# Substitutions in a nanobody designed against a DUF4843 domain-containing protein

The target was a DUF4843 domain-containing protein from Butyricimonas.

Target sequence: MSKYILFFFLLAALGSCKNDELMDYNSGHFLQWTMADRDSLKFSFSHYPENDELEVKLELQLKGDLLKKAQSYRIEVVDSLTSALPGNYRLPENPLFRPEQVVDTFSFVLVKNDALSAPVVLTLAIVTNDYFMPGMETYRYACIVFNNVPTKPLWWDDEMERYLGTYSPLKYEQFILCTKVNDLSGVDPVTLRKYALEFKAYIALNGITEANGDPMEIPIY

Starting nanobody, numbered sequentially along the chain: EVQLVESGGGVVQPGGSLRLSCAASGFFIHLVNMSWVRQAPGKGPEWVSSINMIDDKTLYADSVKGRFTISRDNSKNTLYLQMNSLRPEDTALYYCAKEDLLKPGVIDYSSQGTLVTVSS

Backbone model:
């Protein structure tokens, strides 16, 4: 009975000393993602047919006093919350948070491979190092979801079908290859008609048909 | 540690409604496919509904389509099943299940279950 009480007090004293030294070493600087751990960034490589890699930028927020010089921070992949393979991403080796600002950007690369026929998750955590500790827990993790699965974009609605016709995976892929545009949301009718006419000419010039051999219809109203 | 804790079961008359909750800890509910499964007395497990991690697309067994609604509140890390127009054949032990992050379609954790009894 008494030896357990004495042992406990000794451990508590040692732990307290370590905590004080860590706080002095790291005092005043915390990093967190702008994005909450209940949200995710979502990408499909099918919307980037010419790209085997996509650069992703995540915003970081500094809490505490501004830095007087650039300082390194540490981001780790959370294996238990990640289904992406190591070959599906590349992280920067020594990211730096720039001085005299409250926000910075963490940039990394997603890598397409044949295994992206289903969605995968990359979960990135801010971890403690000599200069920073994680801020609020809800902003400690950033979740990236990505695949290479053909999906109809939301902007390809009934109104857009009046210009581009019925969506098909091949039609959308060819549209992107032709125009270098994968998002027509909010585009004015004059510009939309210009893209549709450009695409129609491209289809005719290259003899492009639907996968089943049917004509690829571009009605353009 | 992964935990799934369900609640909201009980006794209800035919045509009634119940809302089941499944509070998750140890993982983020929005990063995995989640399901509701039920087991009626003397029968095997029956898949009821699923919600997809990518687009929140919902799927339902034909027996519950139009009556049940799966949803989740990511800020509370909680899965829900709204059950309307309940029938006696809906009587079962209901539990939530988490798909394995690394092996899609494979359940790696399930809750203990909450009993739903529909009787007149």
């Amino acid at each position: 009975m008494s030896k357990y009480i004495l042992f406990f007090f000794l451990l508590a004293a040692l732990g307290s000393c370590k905590n004080d030294e860590l706080m002095d070493y790291n005092s005043g600087h915390f990093l967190q993602w702008t994005m909450a751990d209940r949200d995710s960034l979502k990408f499909s490589f099918s919307h980037y047919p010419e790209n085997d890699e996509l650069e992703v930028k995540l915003e970081l927020q500094l809490k505490g006093d501004l830095l007087k010089k650039a300082q390194s921070y540490r981001i780790e992949v959370v294996d238990s919350l990640t289904s992406a393979l190591p070959g599906n991403y590349r992280l920067p080796e020594n990211p730096l948070f720039r001085p005299e600002q409250v926000v910075d950007t963490f940039s990394f690369v997603l890598v397409k491979n044949d295994a992206l026929s289903a969605p995968v998750v990359l979960t990135l955590a801010i971890v403690t190092n000599d200069y920073f500790m994680p801020g609020m827990e809800t902003y400690r993790y950033a979740c990236i979801v990505f695949n290479n699965v053909p999906t109809k974009p939301l902007w390809w609605d009934d109104e857009m079908e009046r210009y581009l016709g019925t969506y098909s995976p091949l039609k959308y892929e060819q549209f992107i290859l032709c125009t270098k545009v994968n998002d027509l949301s909010g585009v004015d009718p004059v510009t939309l008609r210009k893209y549709a006419l450009e695409f129609k000419a491209y289809i005719a010039l290259n003899g492009i048909t639907e996968a089943n051999g049917d004509p690829m219809e571009i009605p353009i109203y | 540690e992964v935990q799934l804790v369900e609640s909201g079961g009980g006794v209800v008359q035919p045509g009634g409604s119940l809302r089941l909750s499944c509070a998750a800890s140890g993982f983020f509910i929005h990063l995995v496919n989640m399901s509701w499964v039920r087991q009626a007395p003397g029968k095997g497990p029956e898949w009821v509904s699923s919600i997809n991690m990518i687009d929140d697309k919902t799927l339902y067994a034909d027996s519950v389509k139009g009556r049940f609604t799966i949803s989740r509140d990511n800020s509370k890390n909680t899965l829900y099943l709204q059950m309307n127009s309940l029938r006696p054949e809906d009587t079962a032990l209901y539990y939530c299940a988490k798909e394995d992050l690394l092996k899609p379609g494979v359940i790696d954790y399930s809750s203990q279950g909450t009993l739903v009894t529909v009787s007149s």

Structures and outcomes alike were computed rather than measured, with the effect of each substitution judged from how a predictive model rated the interface.

(1) The first design carried H30N. The binder's His30 had hydrogen-bonded to the backbone of target Asp37 and rested against Arg38 and Cys143. The design ranked worse than the start and was set aside. It could not be placed reliably on the target, but the smaller amide may have been unable to supply both the hydrogen bond and the packing of the ring.

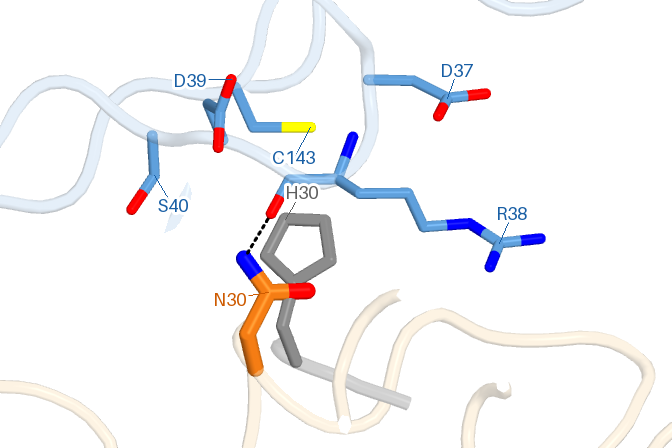
H30N, with the old side chain in gray, the new one in orange, and target residues including Asp37, Arg38 and Cys143 in blue. Dashes in these pictures mark polar contacts in a single prediction; the text follows the consensus of the predictions, so the two can differ.

(2) L31I+I54V altered two aliphatic residues of the starting binder. Leu31 had touched target Val121 and Cys143, while Ile54 had touched target Pro119 and Val145 and made a backbone hydrogen bond to Lys42. Computed binding went up sharply, making this the best design so far. Ile31 kept both contacts and added target Leu81, whereas Val54 gave up only Val145. The binder's Met53 also gained a backbone hydrogen bond to Lys42. A closer hydrophobic fit or the extra bond could have contributed, but this design did not separate the two substitutions.

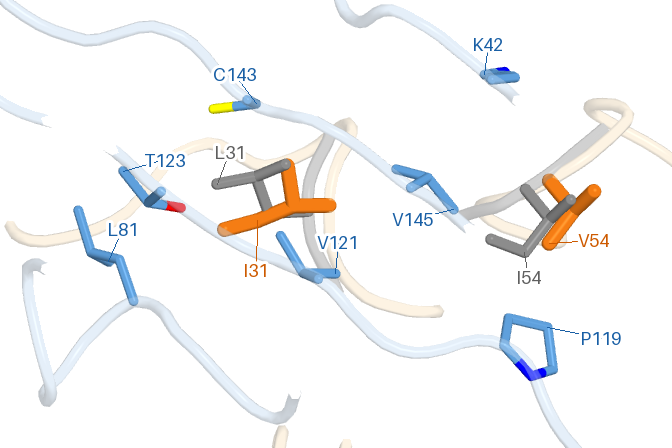
L31I+I54V, shown with target Lys42, Leu81, Pro119, Val121, Cys143 and Val145.

(3) L101H replaced a leucine that lay against target Leu81, Thr82 and Ser83. The modelled interaction got weaker, and leucine was retained. His101 made a backbone hydrogen bond to Ser83 but lost the packing, and the binder's Ile31 lost contact with Leu81. One polar bond probably did not repay the lost nonpolar contact.

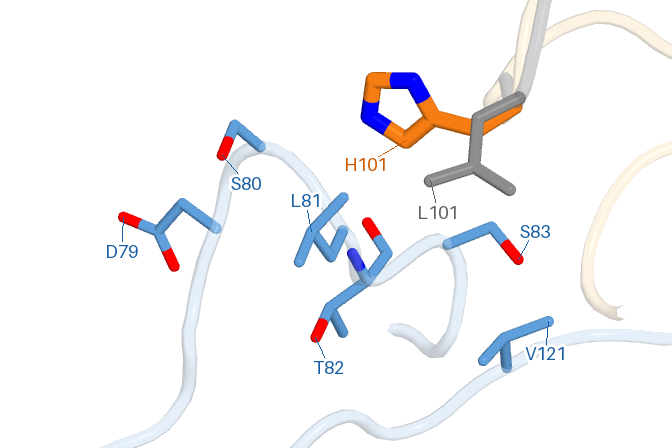
L101H beside target Leu81, Thr82 and Ser83.

(4) F28N+H30F changed two ring-bearing binder residues. Phe28 had contacted target Asp37, Leu81, Tyr141 and Cys143, while His30 had bonded to the Asp37 backbone and touched Arg38, Asp39 and Cys143. The pair ranked far lower than the best design so far and was dropped. No dependable arrangement of the complex emerged, and either substitution, or both, might have been responsible.

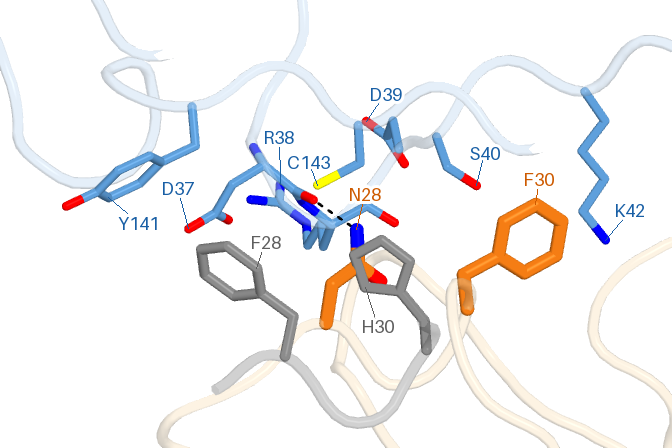
F28N+H30F, shown with target Asp37, Arg38, Asp39, Tyr141 and Cys143.

(5) F28N was next made alone, at the phenylalanine lying among target Asp37, Leu81, Tyr141 and Cys143. Computed binding went down steeply, and the binder's position was uncertain. This substitution was therefore enough for a large loss without H30F, presumably because a small polar amide could not cover a mostly nonpolar patch.

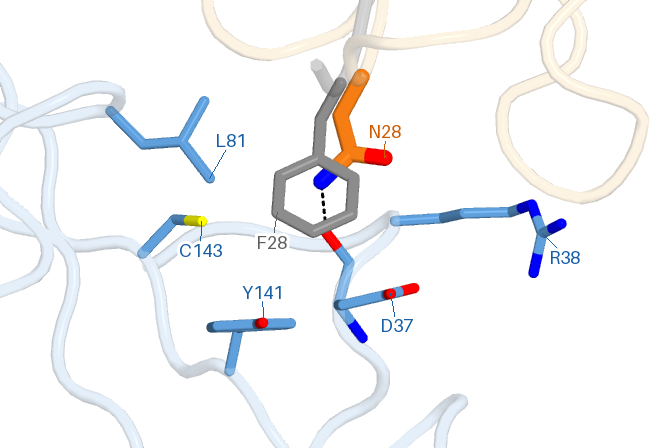
F28N near target Asp37, Leu81, Tyr141 and Cys143.

(6) H30R exchanged the histidine that bonded to the target's Asp37 backbone and met Arg38, Asp39 and Cys143. The design ranked far worse, and its contacts could not be assigned with confidence. Although two target aspartates lay nearby, arginine may have been too long for the site or been repelled by Arg38.

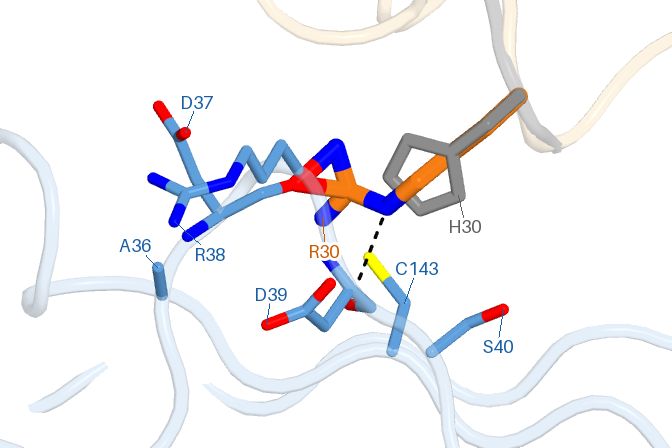
H30R alongside target Asp37, Arg38, Asp39 and Cys143.

(7) F28E put a carboxylate where the binder's phenyl ring had met target Asp37, Leu81, Tyr141 and Cys143. The modelled interaction became much weaker, with no reliable binding geometry. Burying a negative charge against nonpolar residues, close to an aspartate, was probably costly.

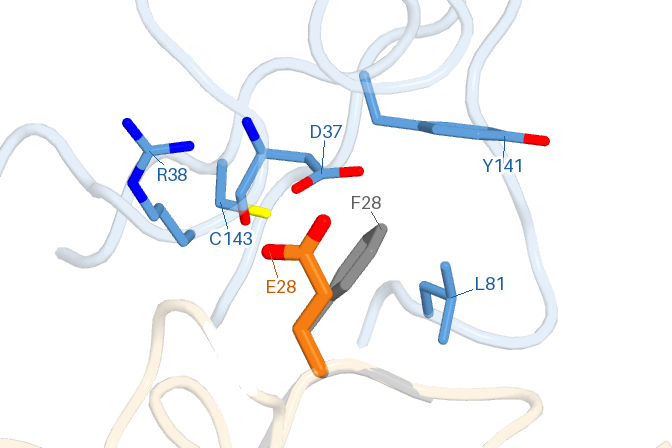
F28E laid onto the earlier design's pose, with target Asp37, Leu81, Tyr141 and Cys143.

(8) V54N replaced a valine that touched target Pro119 and made a backbone hydrogen bond to Lys42. The ranking was essentially unchanged, and valine stayed. Asn54 preserved both interactions, although the binder's Met53 lost its own bond to Lys42. The position appeared tolerant, perhaps because a main-chain bond does not require a particular side chain.

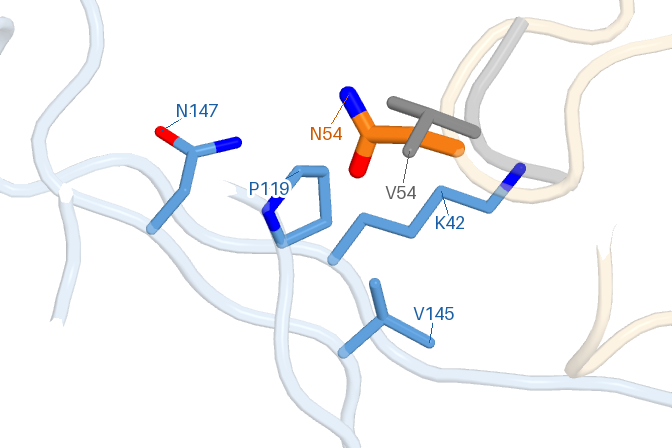
V54N near target Lys42, Pro119 and Val145.

(9) M53L altered the neighbouring methionine, which leaned on target Val145 and bonded through its backbone to Lys42. Computed binding held about level, so the substitution was not carried forward. Leu53 made the same contacts, as might be expected of a nonpolar side chain of similar size.

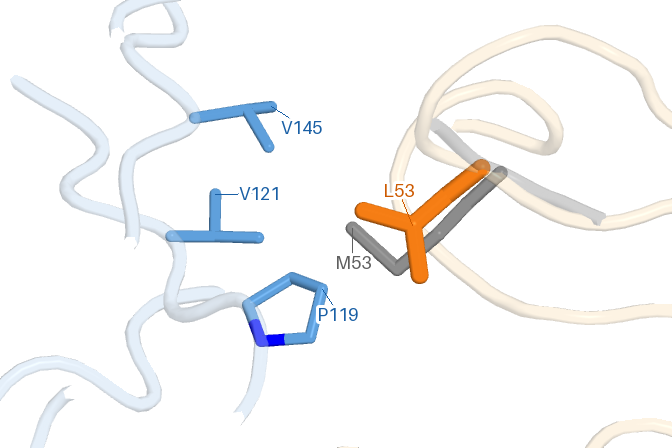
M53L, shown with target Pro119, Val121 and Val145.

(10) I31W introduced an indole where isoleucine had contacted target Leu81, Val121 and Cys143. This design ranked far lower than the best design so far. The predicted complex was too uncertain to interpret, but tryptophan was plausibly too bulky for a space that had accommodated leucine and isoleucine.

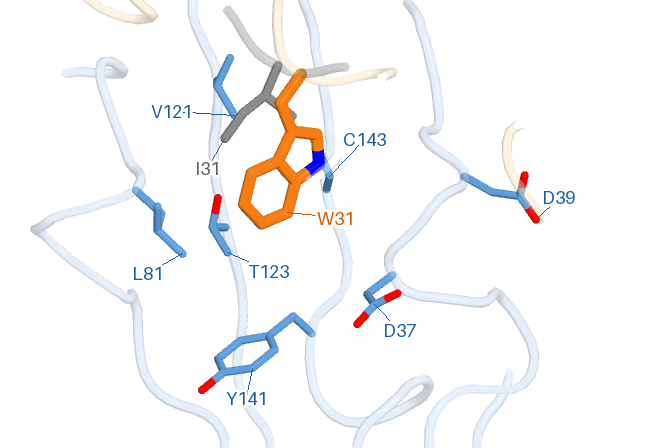
I31W among target Leu81, Val121, Thr123, Tyr141 and Cys143.

(11) M53F placed a phenyl ring where methionine had touched target Val145 and made a backbone bond to Lys42. The modelled interaction got stronger, and this became the best design so far. Phe53 kept both interactions and also reached target Pro119 and Val121. The broad ring likely covered hydrophobic surface that neither methionine nor leucine had reached.

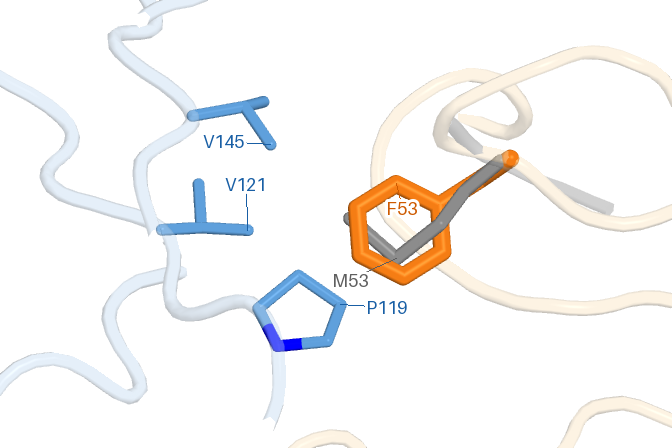
M53F beside target Pro119, Val121 and Val145.

(12) F28I, made in the design now carrying Phe53, put a branched aliphatic group in place of the ring contacting target Asp37, Leu81, Tyr141 and Cys143. Computed binding went down by a wide margin, and the binder had no well-defined placement. Hydrophobicity alone thus seemed insufficient at position 28, where the size and flat face of phenylalanine probably mattered too.

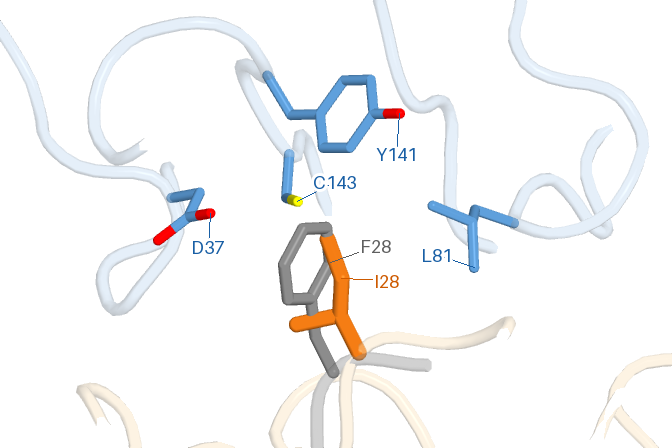
F28I near target Asp37, Leu81, Tyr141 and Cys143.

(13) H30E introduced an acid in place of the histidine that bonded to the target's Asp37 backbone and touched Arg38, Asp39 and Cys143. The design ranked lower. Glu30 lay against Arg38 and formed a salt bridge with it, but the backbone bond and the contacts with Asp39 and Cys143 were gone. The charge pair apparently did not make up for them.

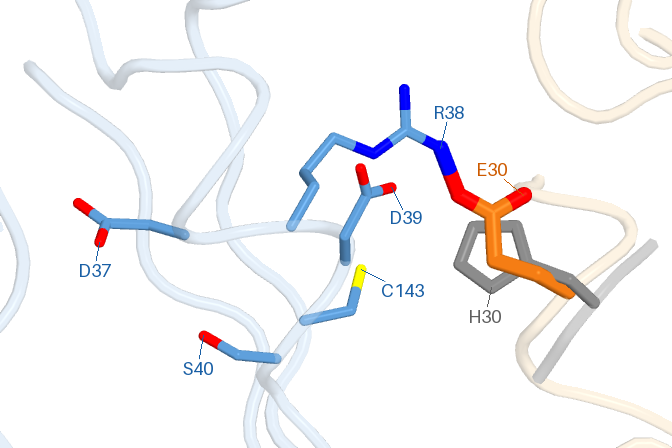
H30E alongside target Asp37, Arg38, Asp39 and Cys143.

(14) F28H swapped the phenyl ring next to target Asp37, Leu81, Tyr141 and Cys143 for an imidazole. A much weaker modelled interaction resulted, with no trustworthy contacts. Histidine is aromatic but smaller and more polar, so the four replacements together suggested that this site favored a large, nonpolar ring.

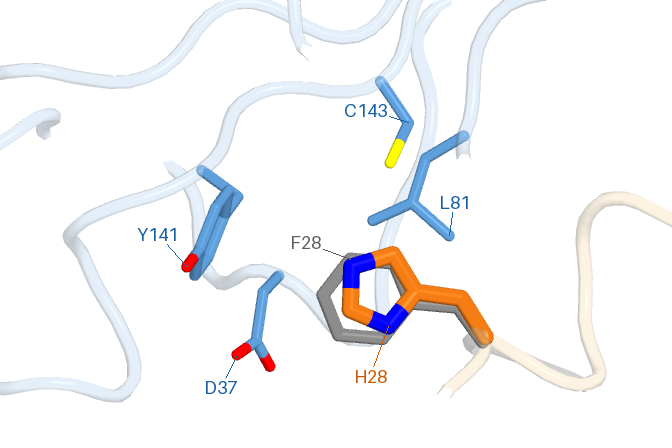
F28H laid onto the earlier design's pose, with target Asp37, Leu81, Tyr141 and Cys143.

(15) I31L restored the starting residue where isoleucine had touched target Leu81, Val121 and Cys143. The design ranked worse, and isoleucine was kept. Leu31 still met Val121 and Cys143 but no longer Leu81. Because the two residues are isomers, branching probably determined the fit, which implied that L31I had supplied at least part of the gain in design 2.

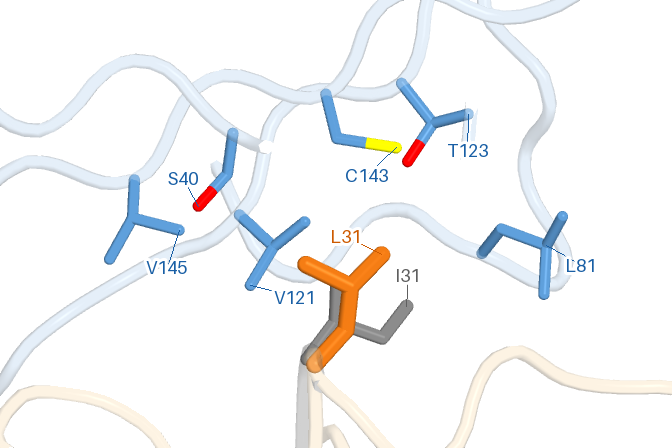
I31L among target Leu81, Val121 and Cys143.

(16) L102K replaced a leucine whose only target contact was Ser83. Computed binding went up, and the substitution was kept. Lys102 still touched Ser83, and it added a salt bridge with target Asp79 and hydrogen bonds to the backbone of Asp79 and Thr82. A long side chain ending in a positive charge likely suited this polar, acidic loop better than leucine did.

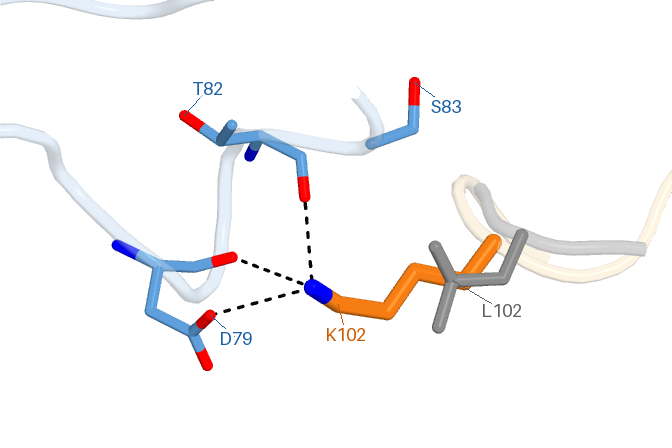
L102K beside target Asp79, Thr82 and Ser83.

The best design overall was design 16, which carried L31I+M53F+I54V+L102K. It ranked far better than the start, and its interface was predicted with confidence.

Final sequence: EVQLVESGGGVVQPGGSLRLSCAASGFFIHIVNMSWVRQAPGKGPEWVSSINFVDDKTLYADSVKGRFTISRDNSKNTLYLQMNSLRPEDTALYYCAKEDLKKPGVIDYSSQGTLVTVSS

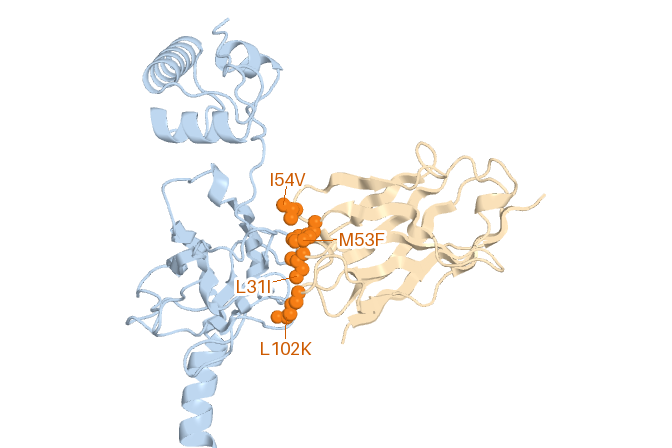
The whole final complex, with the target in pale blue, the binder in pale orange and the side chains that differ from the start as orange spheres.

Overall, the predictions favored a binder with closely fitted nonpolar side chains over the target's Leu81, Pro119, Val121, Tyr141, Cys143 and Val145. The preferred binder residues were phenylalanine at 28, isoleucine at 31, phenylalanine at 53 and leucine at 101. Binder positions 53 and 54 also made backbone hydrogen bonds to target Lys42, and position 54 accepted valine or asparagine about equally. At the polar loops, the predictions favored histidine at 30, bonded to the target's Asp37 backbone, and lysine at 102, paired with target Asp79. They disfavored polar, charged or aliphatic replacements for Phe28, as well as asparagine, arginine or glutamate at 30, tryptophan or leucine at 31, and histidine at 101. New polar interactions raised computed binding when they were added to existing packing, as at 102, but not when they came at its expense, as at 30 and 101.